The starting design is a nanobody that sits against a (2Fe-2S) ferredoxin domain-containing protein from Clostridia, covering the end of a helix and the following loop and strand.

Target: MRSLEELKAIKEKAEKTISVRENTGASTITVAMGTCGISNGAREVLTAVIEELNTRGLANIHVTQTGCPGLCHKEPIVTVTVPGKNPYMYGKVTPENVKKIIVQHIVNNQPVTEWLVNLEE

Starting binder: QVQLVESGGGMVQPGGSLRLSCAASGFTLSDYNIAWVRRAPGKGPEWVSTISSRGGSTYYADSVKGRFTISRDNAKNTLYLQMNSLKPEDTALYYCARFIYTLDGEEIYSEAYWGQGTQVTVSS

Modelled complex:
Amino acid sequence: MRSLEELKAIKEKAEKTISVRENTGASTITVAMGTCGISNGAREVLTAVIEELNTRGLANIHVTQTGCPGLCHKEPIVTVTVPGKNPYMYGKVTPENVKKIIVQHIVNNQPVTEWLVNLEE
Amino acid sequence: QVQLVESGGGMVQPGGSLRLSCAASGFTLSDYNIAWVRRAPGKGPEWVSTISSRGGSTYYADSVKGRFTISRDNAKNTLYLQMNSLKPEDTALYYCARFIYTLDGEEIYSEAYWGQGTQVTVSS
Repeated sequence: MRSLEELKAIKEKAEKTISVRENTGASTITVAMGTCGISNGAREVLTAVIEELNTRGLANIHVTQTGCPGLCHKEPIVTVTVPGKNPYMYGKVTPENVKKIIVQHIVNNQPVTEWLVNLEE
Repeated sequence: QVQLVESGGGMVQPGGSLRLSCAASGFTLSDYNIAWVRRAPGKGPEWVSTISSRGGSTYYADSVKGRFTISRDNAKNTLYLQMNSLKPEDTALYYCARFIYTLDGEEIYSEAYWGQGTQVTVSS
């Protein structure tokens, strides 16, 4: 179990070391964490994102959370933005398929088109 | 003081080999997942390979799988990247990085330590 003291030490080190080099050209992963998303497993999806980023050691990824996007029947929703490209919104994301999204979209620069939200619905 | 120092880069012809080193100080390398990341001219960072803490599971980007091998010498606290069958597309500044993402309740943190990088150039 990771202690609060251990997490604070990580935070302080990150602030001390990272502030100069990052943020330019970062890919972004956003998990919708509204009430609907949480009910449909968004917390587990966010945990899986963090696990995969750490397993792969992927540098320079900005992970954020947002509130309900108004698309409850499509949640959990994950949005991926690669620098210089439009955001891609994925729906009904699971812990398993978010790991594929990270590898295919971010690492291999190939969006997973079959899982994108169809806004015509 | 956490420090990562890369070395072993240079110029090679296509098909050649290089072995990169990353000397770590201020922490025990085997306690962390450590990655090689590269930046080609005009491009953002591209993840190359990771070796996991302790057990040493290895992971590779598809573009290098079968050609590159990541390894770790715990006695020397040093990470290696053996690069074989090099291609012009492998030309980049190569970094080793200790990178951790943490979820603390509602807060997401990231921590990264980077070296200064070592240049690899693959050309005729």

Numbering is sequential along each chain, not by an antibody scheme. In the binder's CDR3, Y101 nestles among target I50, L53, N54, L58 and I61, while binder framework residue W47 meets target R56, L58 and V107. All structures and binding outcomes here come from a computer model's assessment of the interface, not from measurement. Each candidate makes replacements in the template, the best binder so far.

## Candidate 1

Problem: What do Y101N and Y109Q, both in CDR3, do?

Solution: They are predicted to impair binding severely. No reliable pose emerges, but asparagine plausibly cannot fill Y101's hydrophobic site or reach the backbone of target L58 and I61. Y109 only grazes target K11, though its replacement may contribute.

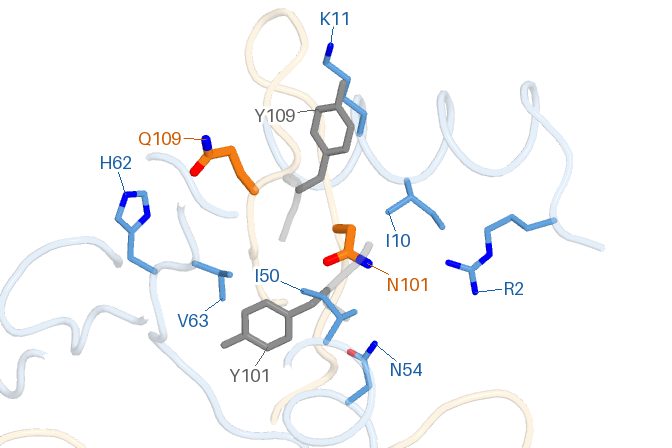
Y101N and Y109Q on the template's pose near target K11, I50 and N54, with old side chains gray, new ones orange and target residues blue. The close-ups each come from a single predicted structure, whose polar contacts are dashed; the text follows the consensus of the predictions, so the two can differ.

## Candidate 2

Problem: How does R54S in CDR2 fare with T102R, L103D and E111D in CDR3?

Solution: The candidate comes out behind in the prediction, its placement uncertain. Of the replaced residues, only L103 makes a substantial contact, with target L46. Putting a carboxylate against that leucine is one likely cost.

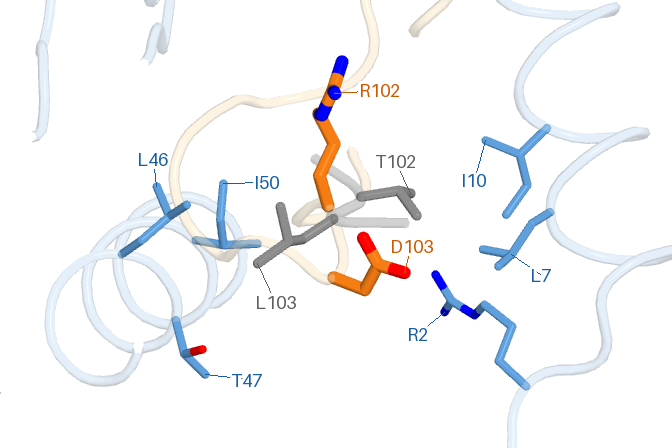
L103D and T102R on the template's pose near target L46 and I50.

## Candidate 3

Problem: What follows from A35F in CDR1 with Y109F?

Solution: The predicted effect is strongly negative. A35 lies against target G57, where a phenyl ring may not fit. Without a dependable pose, crowding remains an inference, and Y109's lost hydroxyl could also matter.

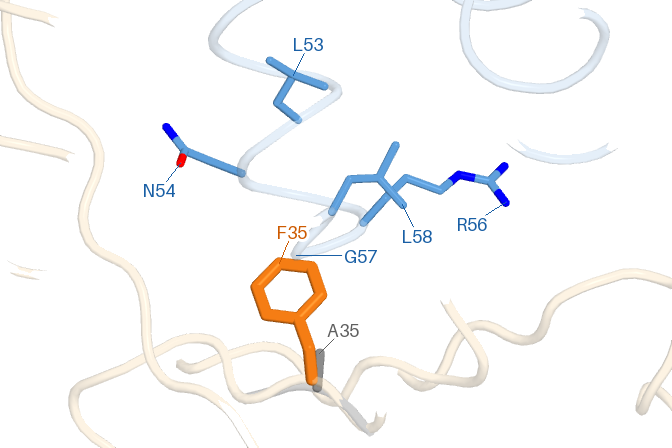
A35F on the template's pose near target G57.

## Candidate 4

Problem: Do the CDR3 replacements F99L and Y109W help or hurt?

Solution: They are expected to hurt badly, and the binder finds no settled position. Leucine may fit target A59 less well than F99's flat ring, or tryptophan may be too bulky near target K11.

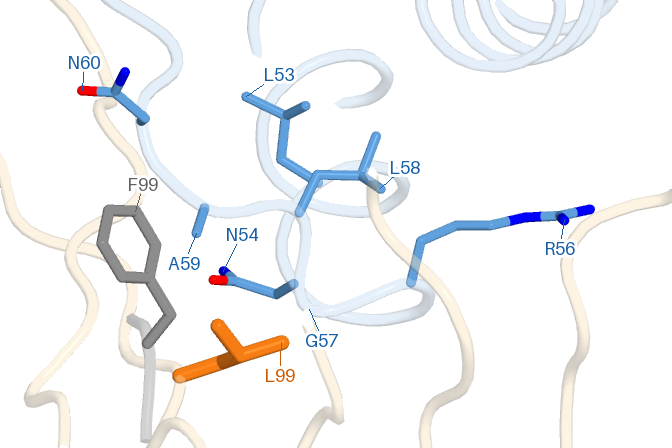
F99L on the template's pose near target A59.

## Candidate 5

Problem: What happens with the neighboring replacements I108H and Y109D?

Solution: They are predicted to be highly damaging. I108 rests against target L46, V63, T64 and Q65, a partly hydrophobic patch that may suit polar histidine poorly. No trustworthy pose shows the new contacts, and aspartate could share the blame.

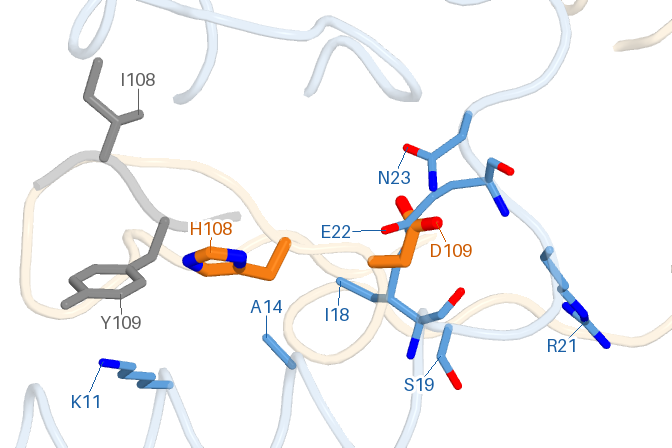
I108H and Y109D on the template's pose, with target K11, A14 and I18.

## Candidate 6

Problem: How does L29I in CDR1 fare with F99V, D104E and I108V in CDR3?

Solution: This combination falls far behind in the prediction, without a clear pose. The valines shrink side chains facing target A59 and V63, while L29 and D104 have no steady target partners. The contacts do not identify a culprit.

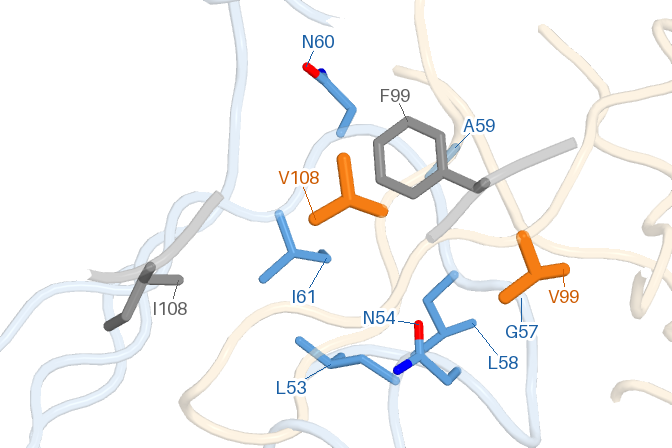
I108V and F99V on the template's pose, with target A59 and I61.

## Candidate 7

Problem: What is the effect of Y101F with Y109M?

Solution: Predicted binding is greatly impaired, and placement is unresolved. Phenylalanine lacks the hydroxyl that hydrogen-bonds to the backbone of target L58 and I61, suggesting that a ring alone is insufficient. However, every candidate replacing Y109 falls far behind, so either tyrosine could be responsible.

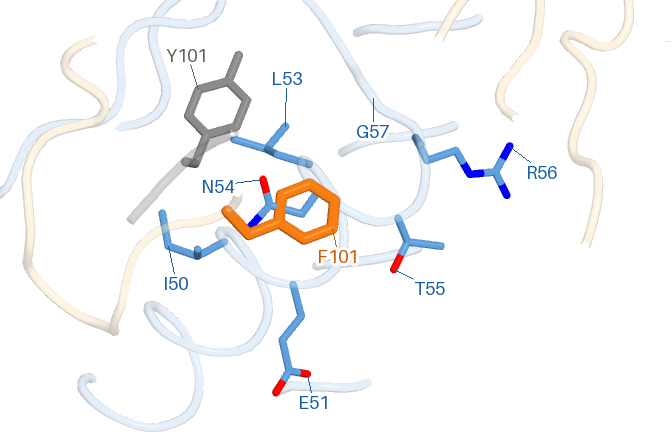
Y101F on the template's pose near target I50, L53 and N54.

## Candidate 8

Problem: What do F99H and S110T in CDR3 do?

Solution: They are predicted to improve binding. Histidine keeps the contact with target A59. Where S110 merely brushes target I18, T110 hydrogen-bonds to target R21, perhaps because its branched side chain steadies the hydroxyl. That may outweigh I108 losing target L46 and T64, and W114 losing target A59. Both replacements enter the template.

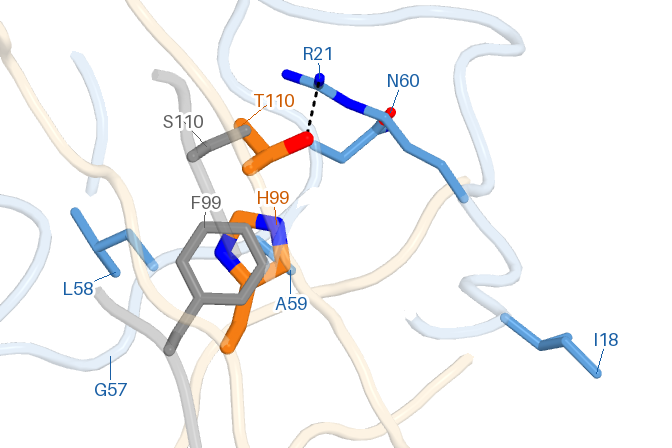
F99H and S110T with target I18, R21 and A59.

## Candidate 9

Problem: How do H99V and E106G, also in CDR3, compare with this template?

Solution: They come out ahead in the prediction, and both are kept. Valine still meets target A59, a sensible pairing of small hydrophobic groups. Glycine preserves the backbone hydrogen bond to target Q65 but gives up E106's contact with target M33 and salt bridge to target R43. W114 also loses target R21. These losses do not explain the gain, though glycine might relieve loop strain.

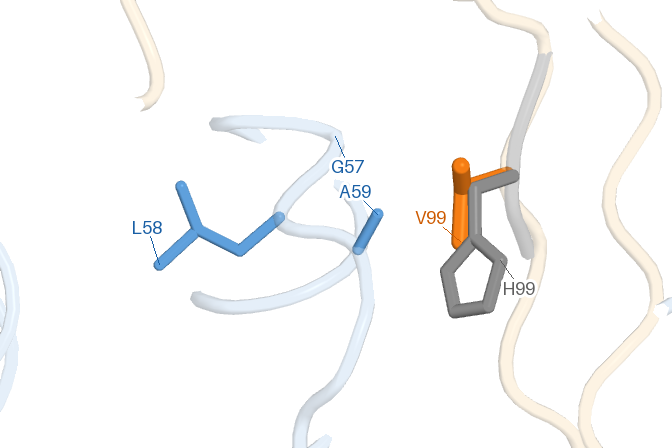
H99V near target A59, with the old binder laid onto the new pose.

## Candidate 10

Problem: What results from G55D in CDR2 with I108V?

Solution: The pair is predicted to be tolerated, without benefit, so the template stays. Binder position 55 has no steady contact either way. V108 keeps target V63 and adds target I50, and D104 gains a salt bridge to target R2. Extra contacts need not mean better predicted binding.

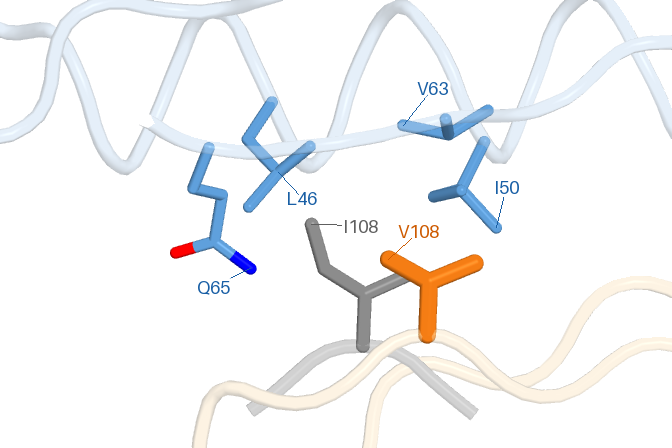
I108V with target I50 and V63.

## Candidate 11

Problem: How does T50E in CDR2 fare with I108Q?

Solution: The predicted effect is sharply negative, and the pose changes. T50's hydrogen bond to the backbone of target R56 disappears, with E50 only skimming target I18 and V20. Binder residue 108 leaves target V63 for target A14 and R56. Longer, more polar side chains may fit the original sites poorly.

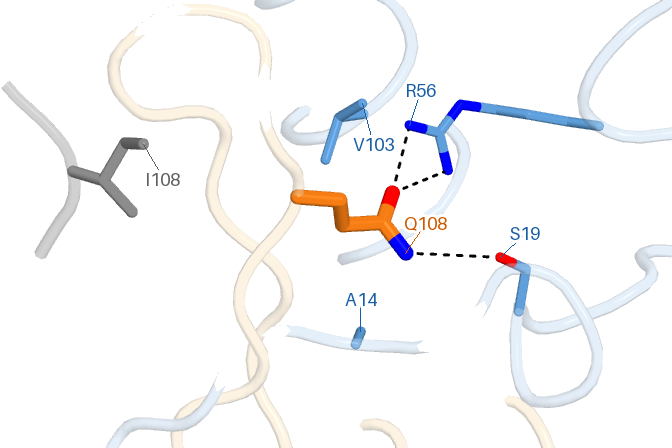
I108Q near target A14 and R56, with the old binder laid onto the new pose.

## Candidate 12

Problem: What do Y101I and E111Y in CDR3 bring?

Solution: They are expected to hurt considerably, leaving no credible pose. Isoleucine is hydrophobic but cannot reproduce Y101's hydrogen bonds to target L58 and I61. Replacing E111 with a bulky ring might also crowd its partner, target A14.

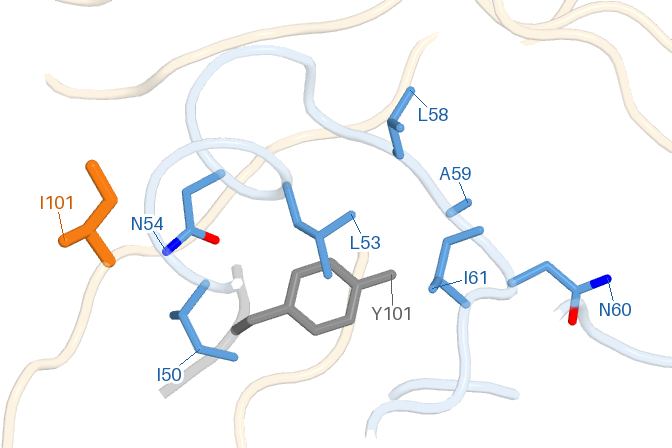
Y101I on the template's pose near target L53, L58 and I61.

## Candidate 13

Problem: What happens when T50G, S52G and G55D in CDR2 accompany D104E?

Solution: The set is predicted to be advantageous and becomes the template. G50 loses threonine's hydrogen bond to target R56, while binder positions 52 and 55 still lack steady contacts. The longer E104 newly reaches target L7. Elsewhere, A35 regains target G57, D62 adds a backbone hydrogen bond to target N108, and E111 meets target I10. Trimming CDR2 may let the surfaces settle closer, but no replacement can be credited alone.

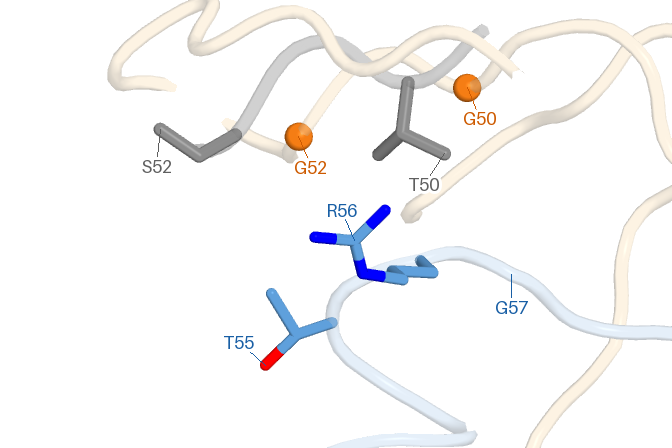
T50G and S52G with target T55, R56 and G57.

## Candidate 14

Problem: What comes of swapping CDR3 side chains through Y101L and L103Y?

Solution: The swap is predicted to be very damaging. In a shifted pose, L101 touches target L53 and V63 and keeps its backbone bond to target N54, but loses the bonds to target L58 and I61. Y103 retains target L46 and adds target I50 and Q65, apparently without compensating for the original tyrosine.

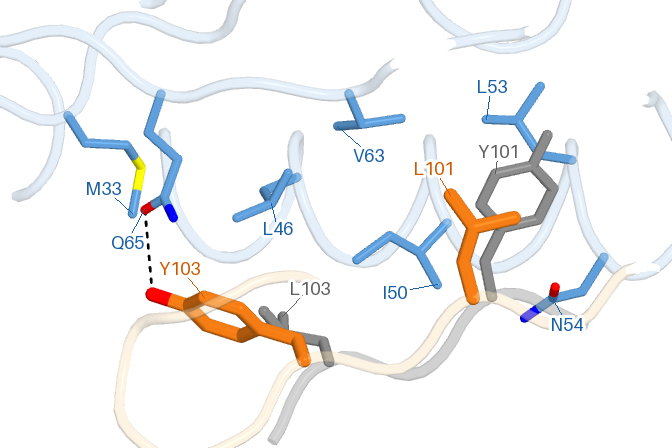
Y101L and L103Y with target L46, L53, V63 and Q65.

## Candidate 15

Problem: How do N33L in CDR1 and Y59D in CDR2 fare?

Solution: They land far behind in the prediction, with no convincing placement. Leucine cannot make N33's hydrogen bond to the backbone of target N54, and aspartate lacks the broad ring that Y59 lays against target T55 and R56. Either loss could be decisive.

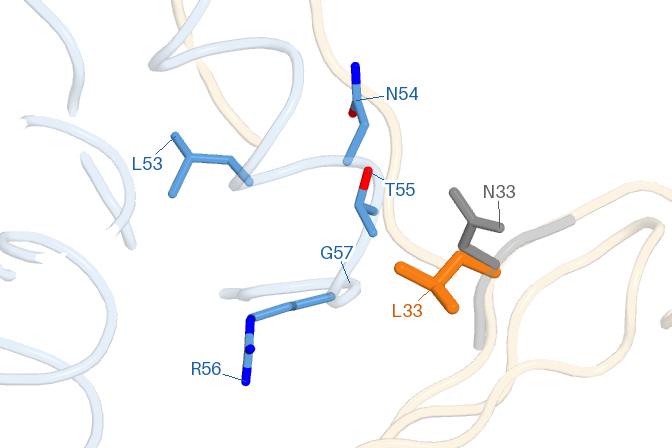
N33L on the template's pose near target N54.

## Candidate 16

Problem: What is the effect of S53A in CDR2 with G106D?

Solution: The predicted effect is neutral, and neither is kept. Binder position 53 has no steady partner before or after. D106 bonds to target Q65 through its backbone, as glycine and glutamate do, so that contact seems to need no particular side chain.

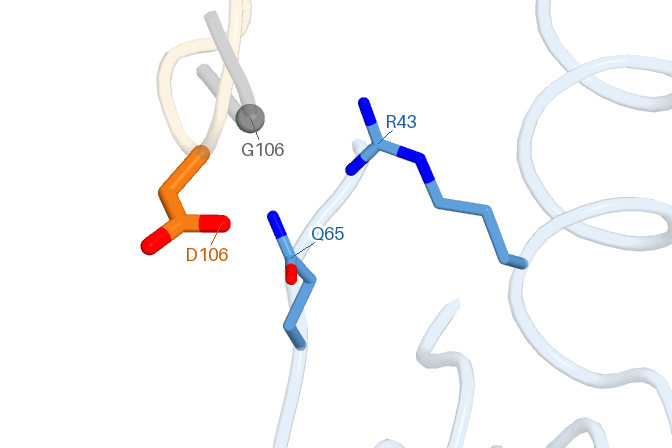
G106D with target R43 and Q65.

## Candidate 17

Problem: Do V99L and L103Q in CDR3 help or hurt?

Solution: They are predicted to impair binding heavily, and the pose is uncertain. Leucine's shape may suit target A59 less well than valine, histidine or phenylalanine does. Glutamine puts a polar amide where L103 meets target L46. Both explanations echo earlier candidates, but neither is isolated.

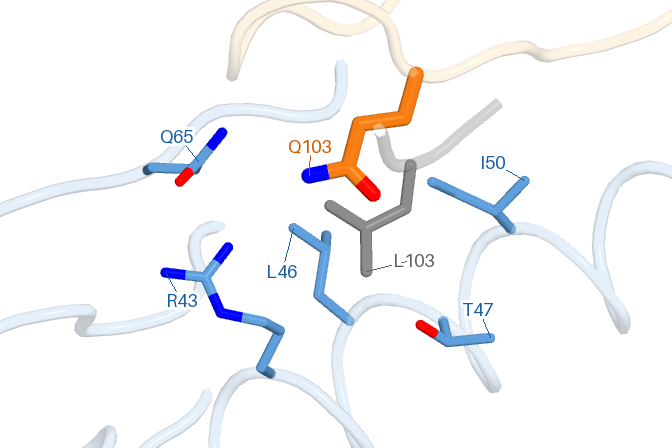
L103Q with target L46 and I50.

## Candidate 18

Problem: What follows from R54G in CDR2 with I108V?

Solution: The candidate comes out level in the prediction, and the template stands. Neither R54 nor G54 steadily engages the target. V108 again adds target I50 alongside V63, while E111 loses target I10. Valine appears an adequate stand-in for isoleucine here.

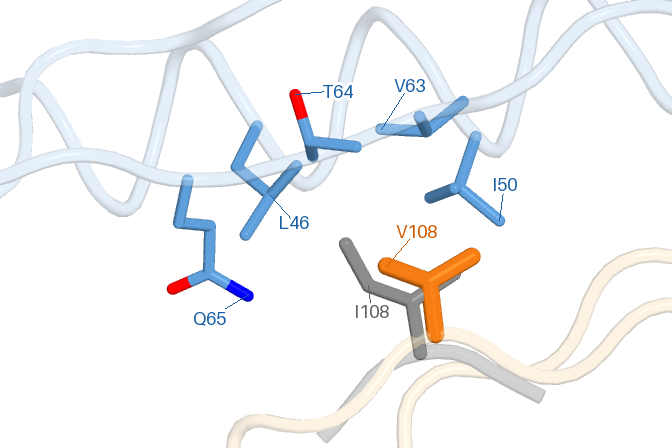
I108V with target L46, I50 and V63.

## What the predictions favor

Candidate 13 is the best design overall, with a confidently modelled interface and predicted binding far better than the start. It carries T50G, S52G, G55D, F99V, D104E, E106G and S110T.

Final binder: QVQLVESGGGMVQPGGSLRLSCAASGFTLSDYNIAWVRRAPGKGPEWVSGIGSRDGSTYYADSVKGRFTISRDNAKNTLYLQMNSLKPEDTALYYCARVIYTLEGGEIYTEAYWGQGTQVTVSS

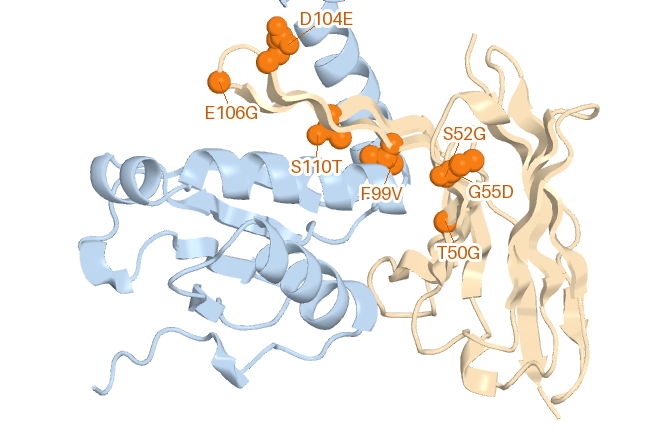
The final complex, with the target pale blue, the binder pale orange and side chains differing from the start as orange spheres.

The predictions favor tyrosine at binder position 101, its ring against target I50 and L53 and its hydroxyl reaching the backbone of target L58 and I61. Around it they favor aliphatic side chains: V99 against target A59, L103 against target L46, and isoleucine or valine at 108 against target V63. Y109, which ends up against target L7 and K11, also seems worth keeping.

Outside CDR3, the favored design retains small A35 beside target G57, aromatic W47 and Y59 around target R56, and hydrogen bonds from N33 and D62 to target N54 and N108, respectively. Glycine is accommodated at binder positions 50, 52 and 106, and positions 53 to 55 accept some variation.

The predictions disfavor candidates that replace Y101 or Y109, lose N33 and Y59 together, or put bulk at binder position 35, glutamate at 50, leucine at 99, or polar groups at 103 or 108. Because replacements always come in combination, each preference is an inference that may depend on its neighbors.